Researcher: The target is a bacterial nucleotidyltransferase: METQISEQIETLVNKLKEKFNVRQVFIFGSQAYGKPDGESDIDLCVITDLKNKRKIDIIRDIRRELIDLISSPIDILVYTEKEFNERADLRSTLEYKILLDGTKVYG

The starting binder is a nanobody: QLQLVESGGGLVQAGGSMRLSCAASGSSSVIEEGWHRQAPGKQRELVAAIVLSNIQYDDSVKGRFTISRDNTKNTVYLQMNSLKVEDTAVYYCARRVILGNRLYHYWGQGTQVTVSS

Modelled complex:
Amino acid sequence: METQISEQIETLVNKLKEKFNVRQVFIFGSQAYGKPDGESDIDLCVITDLKNKRKIDIIRDIRRELIDLISSPIDILVYTEKEFNERADLRSTLEYKILLDGTKVYG
Amino acid sequence: QLQLVESGGGLVQAGGSMRLSCAASGSSSVIEEGWHRQAPGKQRELVAAIVLSNIQYDDSVKGRFTISRDNTKNTVYLQMNSLKVEDTAVYYCARRVILGNRLYHYWGQGTQVTVSS
């Protein structure tokens, strides 16, 4: 039987909290923004303190933790809080759309 | 496929109460359901949502609005108390669903809420 997706997302959030000390997590669909009743691939936006790590390394580590939880391709974006807020102040950015229309599953 | 139908809007005096309903024809794998509103000349803003069993409210409505769900009717409600003229807007119910590893956004057509002084 297939695990209900809401349980998978809750498990994903708990792993992010435990292993990556994240501050906020959004789920969004970058291809669906601006369209009523749109559909999209699932994207993950993680706001965290990098702690001297590069974003690509954090993304890789997150992807490793998710490989057994979710079988679909998921894009992962990682930001510091300062970086995300600065970009989200500009109305034409993806970060603005994530803040306005994303689903905040943690934080 | 999924349809959202809002009801319950209309005209109400300030200080009054109103209950909005959002019935869904379809089911499963909901990660977010709730209400947004858009006043003339303003951006659509979140009012209240149920996200993975957690409830979120905009600060301007905390203590006055209550979101709830009736699973047997597949319906989400927004109870609005102590209404202010500033609450005047078109209210949209929304649902975000993951099916087949894809994210789907569904919006209702909107219902007008007008609060007169």

Where do they meet?

Modeller: Numbering each chain sequentially, the site includes a hydrophobic patch around target Ile5, Phe28 and Ile42, an acidic stretch with Asp37, Glu39 and Asp41, and a strand from Thr103 to Val105. All structures and outcomes here are computed predictions about the interface, not measurements.

Researcher: What does R96K do in the binder's CDR3?

Modeller: Arg96 hydrogen-bonds to target Thr103 and the backbone of Asp101 and Gly102. With lysine, predicted affinity rises, making this the current lead. Lys96 keeps the bonds to Asp101 and Thr103 only. Its smaller charged tip may fit more easily, though the contacts don't explain the gain.

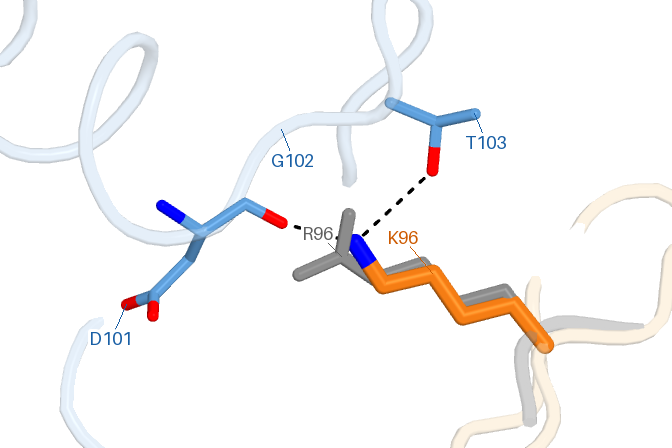
R96K beside target Asp101, Gly102 and Thr103, with the old side chain gray, the new one orange and target residues blue. The close-ups each come from a single predicted structure, whose polar contacts are dashed; a bond that most other predictions lack is treated as absent in the text.

Researcher: And S29D, in CDR1?

Modeller: Ser29 rests against target Ile5. Predicted affinity is about the same, so the edit is dropped. Aspartate makes the same contact, apparently gaining nothing from its charge here.

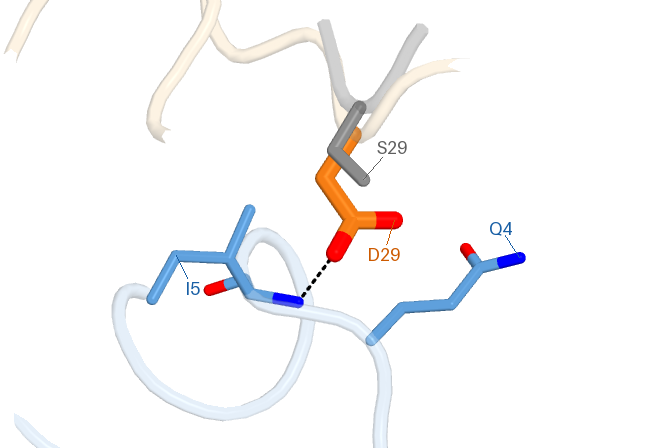
S29D near target Gln4 and Ile5.

Researcher: What about S29N/E32R?

Modeller: Besides Ser29, this replaces Glu32, which hydrogen-bonds to target Thr103. The design is far less likely to bind, by the model. It cannot be placed reliably on the target, so its contacts are unknown. The charge reversal is a plausible cause, but neither edit is isolated.

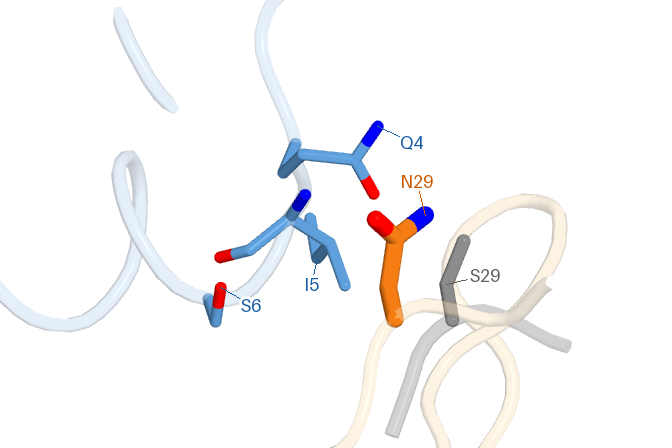
S29N near target Gln4, Ile5 and Ser6.

Researcher: How does I31L/E32M fare?

Modeller: Both original CDR1 residues touch target Thr103. Predicted affinity holds level, and the current lead stays. Leu31 also reaches target Ile27, while Met32 keeps its contact without the hydrogen bond. A gain and a loss may cancel.

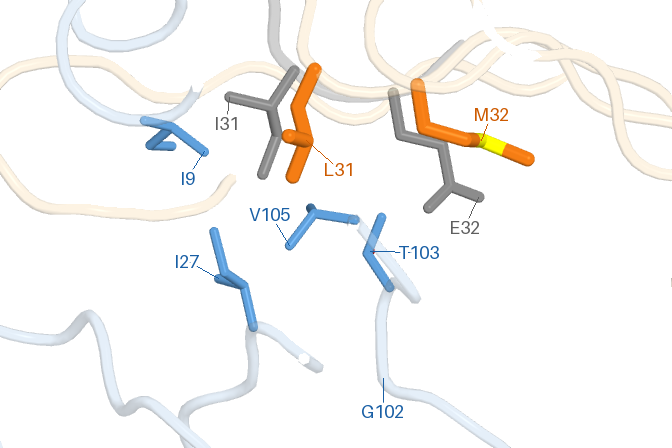
I31L/E32M with target Ile27 and Thr103.

Researcher: And I31L/Q56Y/N101L, across all three loops?

Modeller: Ile31 touches target Thr103, Gln56 bonds to the backbone of target Lys104, and Asn101 meets target Ser72. The combination is computed to be neutral. Leu31 again adds target Ile27 and Leu101 adds target Ile70, but Tyr56 has no stable partner, perhaps offsetting the extra hydrophobic contact.

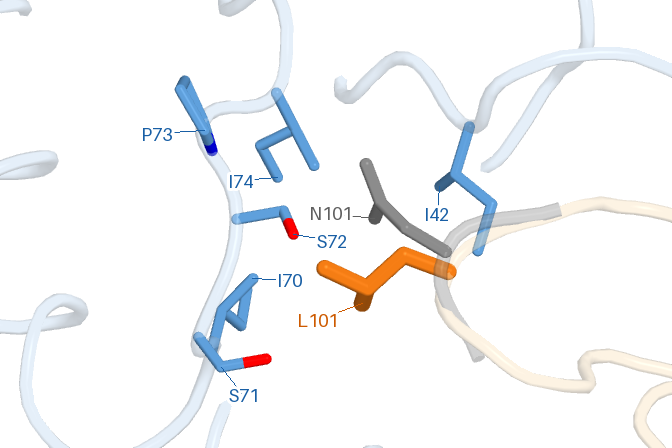
N101L beside target Ile70 and Ser72.

Researcher: What happens with R102K/Y104P/Y106I in CDR3?

Modeller: Arg102 forms salt bridges with target Glu39 and Asp41, Tyr104 lies against Glu39, and Tyr106 grazes Asp37. The modelled interface deteriorates. The binder shifts, Lys102 only brushes target Gln31 and Asp41, and Pro104 and Ile106 make no lasting contact. Binder Glu32 and Val51 also lose target Thr103. The missing salt bridges or proline's constrained backbone could be responsible.

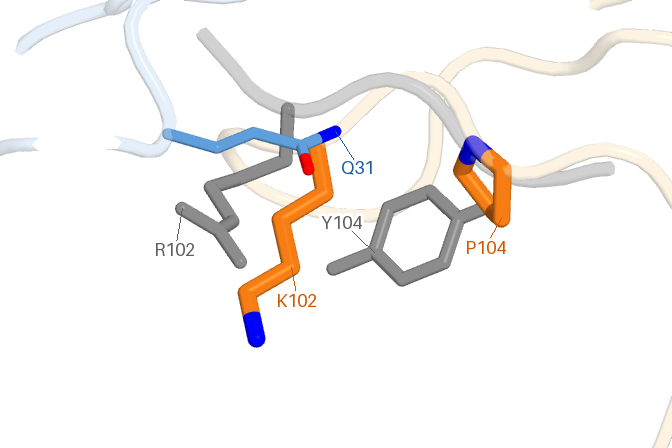
R102K/Y104P near target Gln31, with the old binder laid onto the new pose.

Researcher: What about S29D/N101Y/Y104R?

Modeller: The old residues touch target Ile5, Ser72 and Glu39, respectively. The modelled interface improves, and all three edits join Lys96 in the current lead. Asp29 now hydrogen-bonds to target Ser6 and the backbone of Ile5 and Ser6, at the start of a helix, where exposed amide groups suit a negative charge. Tyr101 spans target Ile5 and Ser72, and Arg104 brings positive charge against Glu39. Since S29D alone was neutral, the gain seems to need at least one of the other edits.

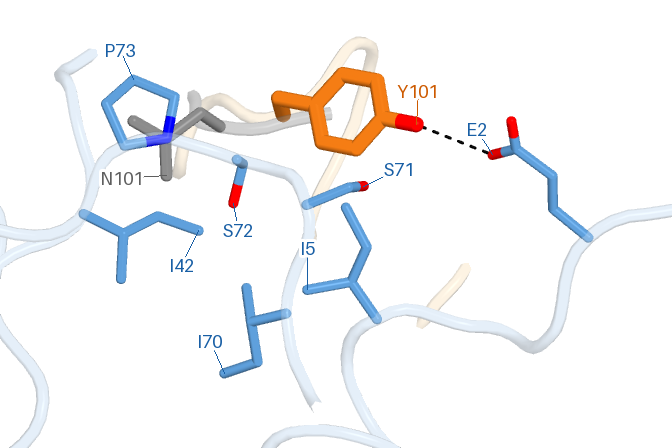
N101Y with target Ile5, Ile42 and Ser72.

Researcher: And D29Y/R104D?

Modeller: Asp29 holds that helix start, and Arg104 contacts target Glu39. Predicted affinity falls sharply. Tyr29 touches target Ser6 without the hydrogen bonds, Asp104 has no steady partner, and binder Val51 and Ile98 lose contacts too. Uncapping the helix and putting an acid near acids probably both cost something.

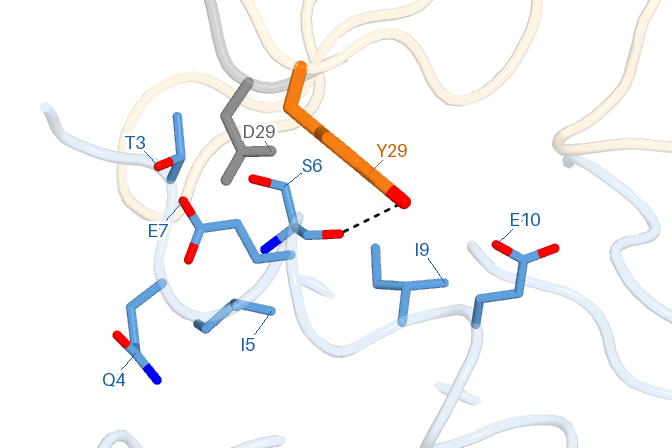
D29Y near target Gln4, Ile5 and Ser6.

Researcher: What does V30T do in CDR1?

Modeller: Val30 only skims target Ser6. The design is about as likely to bind, by the model, and is set aside. Thr30 is equally peripheral, which may explain the tolerance, although binder Ile31 now reaches target Ile27.

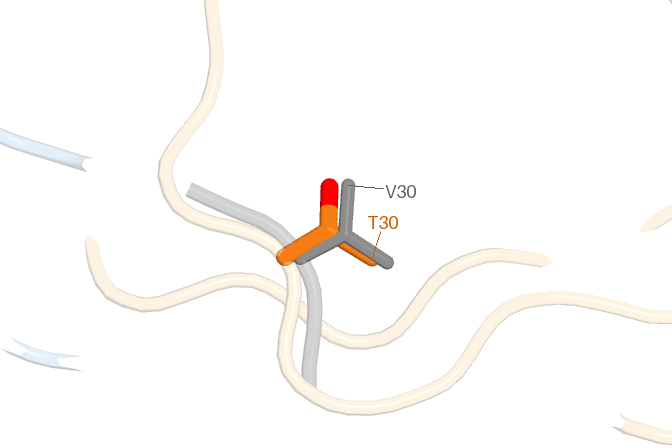
V30T, with no target residue close enough to draw.

Researcher: How about L103N/H105L in CDR3?

Modeller: Leu103 sits against target Phe28 and pairs backbone to backbone with Ser40; His105 grazes target Asp37 and Gly38. The pair is computed to be unfavorable. Asn103 keeps the pairing, bonds to the backbone of target Asp41 and touches Ile42, but loses Phe28, while Leu105 disengages. New polar bonds may not repay the lost hydrophobic contact, though either edit could contribute.

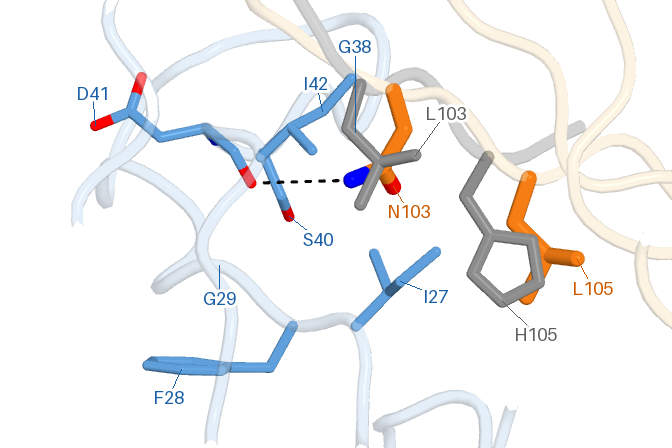
L103N/H105L with target Phe28, Ser40, Asp41 and Ile42.

Researcher: And V30T/I31L?

Modeller: In the current lead, Ile31 contacts target Ser6 and Val30 just brushes it. Predicted affinity rises, and both edits are kept. Thr30 remains peripheral, Leu31 settles against target Ile27 and Thr103, and binder Tyr101 gains hydrogen bonds to target Gln8 and the Ile42 backbone. As V30T alone changed little, leucine's shape likely makes the difference, at least alongside Thr30.

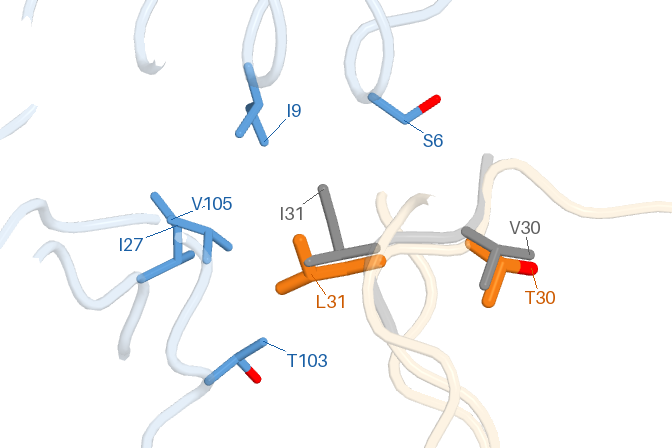
V30T/I31L with target Ser6, Ile27 and Thr103.

Researcher: What comes of I55L/Y101F/R104Y?

Modeller: Ile55, in CDR2, has no regular partner. Tyr101 has those hydrogen bonds and touches target Ile5, Ile70 and Ser72; Arg104 meets target Glu39 and bonds to the Asp37 backbone. The modelled interface deteriorates greatly. Leu55 stays uninvolved, Phe101 loses its bonds and Ile70, and Tyr104 keeps only Glu39. Removing the hydroxyl, the positive charge or both is the likely cause.

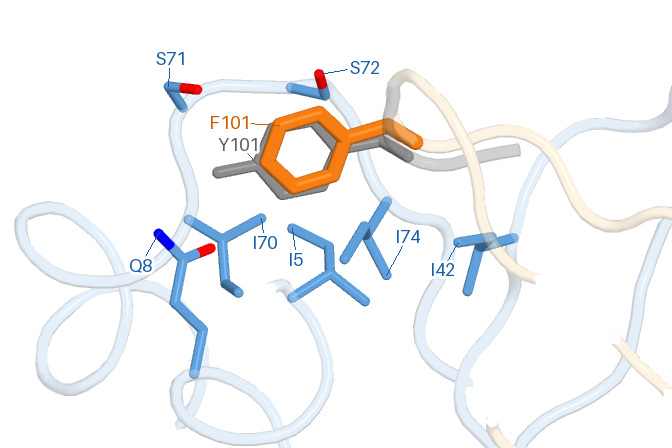
Y101F with target Ile5, Gln8, Ile42 and Ser72.

Researcher: And E32Y alone?

Modeller: Glu32 still hydrogen-bonds to target Thr103. Predicted affinity falls. Tyr32 touches Thr103 without bonding, and other interactions go, including binder Arg102's salt bridge to target Glu39. Methionine also lost the Thr103 bond in a neutral trial, so the ring's bulk may matter more than that bond.

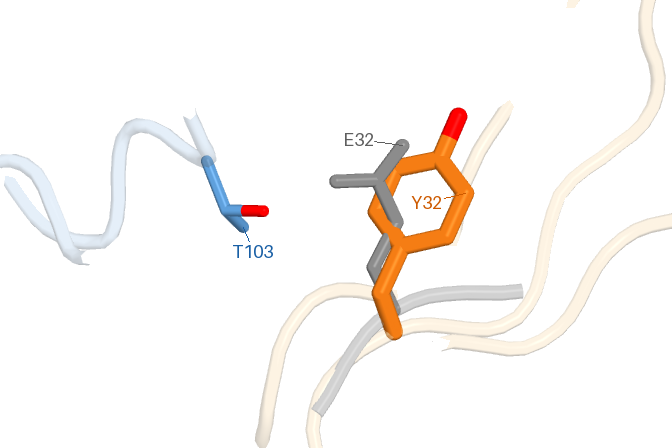
E32Y beside target Thr103.

Researcher: What about Q56H/Y101F?

Modeller: Gln56 bonds to the target's Lys104 backbone, and Tyr101 to its Gln8 and Ile42. By the model, this design is much less likely to bind. His56 loses contact. Phe101 still touches target Ile5, Ile70 and Ser72 but makes neither bond. Both trials containing Y101F suggest that the hydroxyl matters, though neither isolates it.

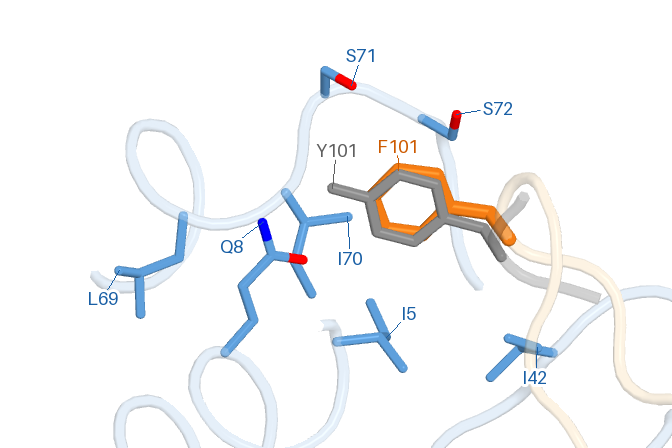
Y101F with target Gln8, Ile42, Ile70 and Ser72.

Researcher: How does E32N/H105I turn out?

Modeller: Glu32 bonds to target Thr103, while His105 lightly touches target Asp37 and Gly38. The edits are computed to be unfavorable. Asn32 preserves the bond, and Ile105 makes no stable contact. The contacts explain little, although this is another setback involving a hydrophobic replacement for His105.

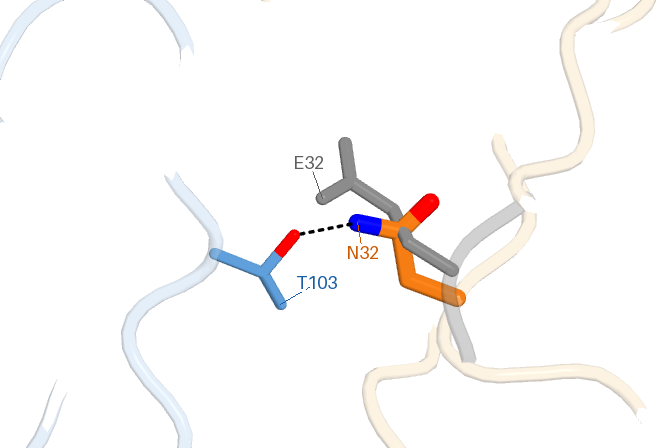
E32N beside target Thr103.

Researcher: And S28R/L103T/R104S?

Modeller: Ser28, in CDR1, has no consistent contact. Leu103 lies against target Phe28 and Ile42, and Arg104 engages target Asp37 and Glu39. Predicted affinity falls. Arg28 finds no partner. Binder Thr103 keeps Ile42 and the Ser40 backbone pairing but loses Phe28, and Ser104 merely touches Asp37. The shorter CDR3 side chains probably give up both hydrophobic reach and charge attraction.

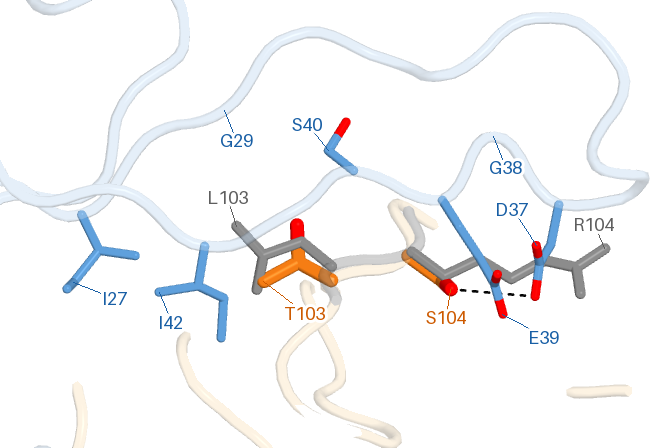
L103T/R104S with target Asp37, Glu39, Ser40 and Ile42.

Researcher: What does L99I do in CDR3?

Modeller: Leu99 hardly reaches target Glu39. Predicted affinity is essentially unchanged, so the current lead stays. Ile99 is just as marginal, which probably leaves its branching with little to affect.

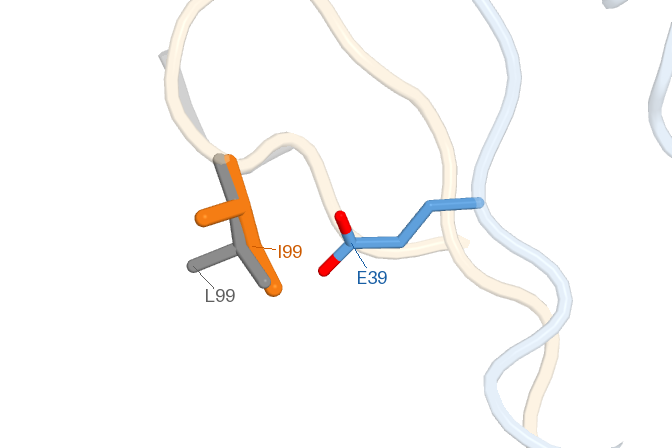
L99I near target Glu39.

Researcher: Which design is best overall?

Modeller: The one carrying S29D/V30T/I31L/R96K/N101Y/Y104R: QLQLVESGGGLVQAGGSMRLSCAASGSSDTLEEGWHRQAPGKQRELVAAIVLSNIQYDDSVKGRFTISRDNTKNTVYLQMNSLKVEDTAVYYCARKVILGYRLRHYWGQGTQVTVSS

By the model, it is far more likely to bind than the starting nanobody, with moderate confidence in the predicted interface.

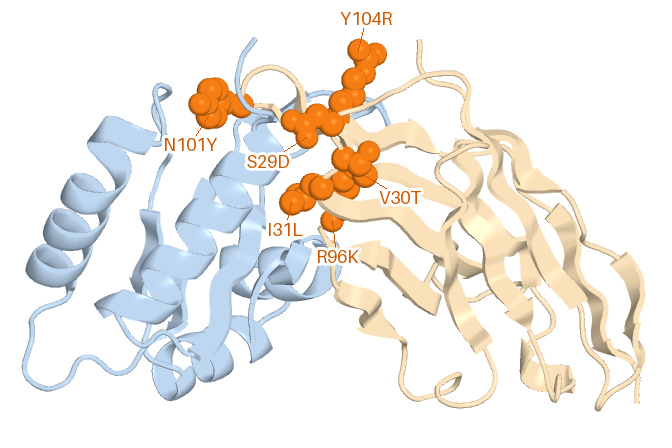
The final complex, with the target pale blue, the binder pale orange and side chains that differ from the start as orange spheres.

Researcher: So what does this target want from a binder?

Modeller: The predictions favor a CDR3 that matches both the acidic and the hydrophobic surface. Binder Arg102 and Arg104 face the acidic stretch, Leu103 covers target Phe28 while pairing with the Ser40 backbone, and Tyr101 offers a ring for target Ile5 and Ile70 plus a hydroxyl for Gln8. In CDR1, they favor Asp29 at the helix start and Leu31 against target Ile27. Along the target strand, binder Glu32, Gln56 and Lys96 supply hydrogen bonds. Binder Val51, Leu52 and Ile98 add hydrophobic contact, though no trial varies them, while positions 30 and 99 tolerate conservative edits.

The predictions disfavor tyrosine at binder position 32. With less certainty, because the edits came in groups, they also argue against arginine there, an acid or proline at 104, a small polar residue at 103, a hydrophobic replacement for His105, and removing the Asp29 carboxylate or the Tyr101 hydroxyl.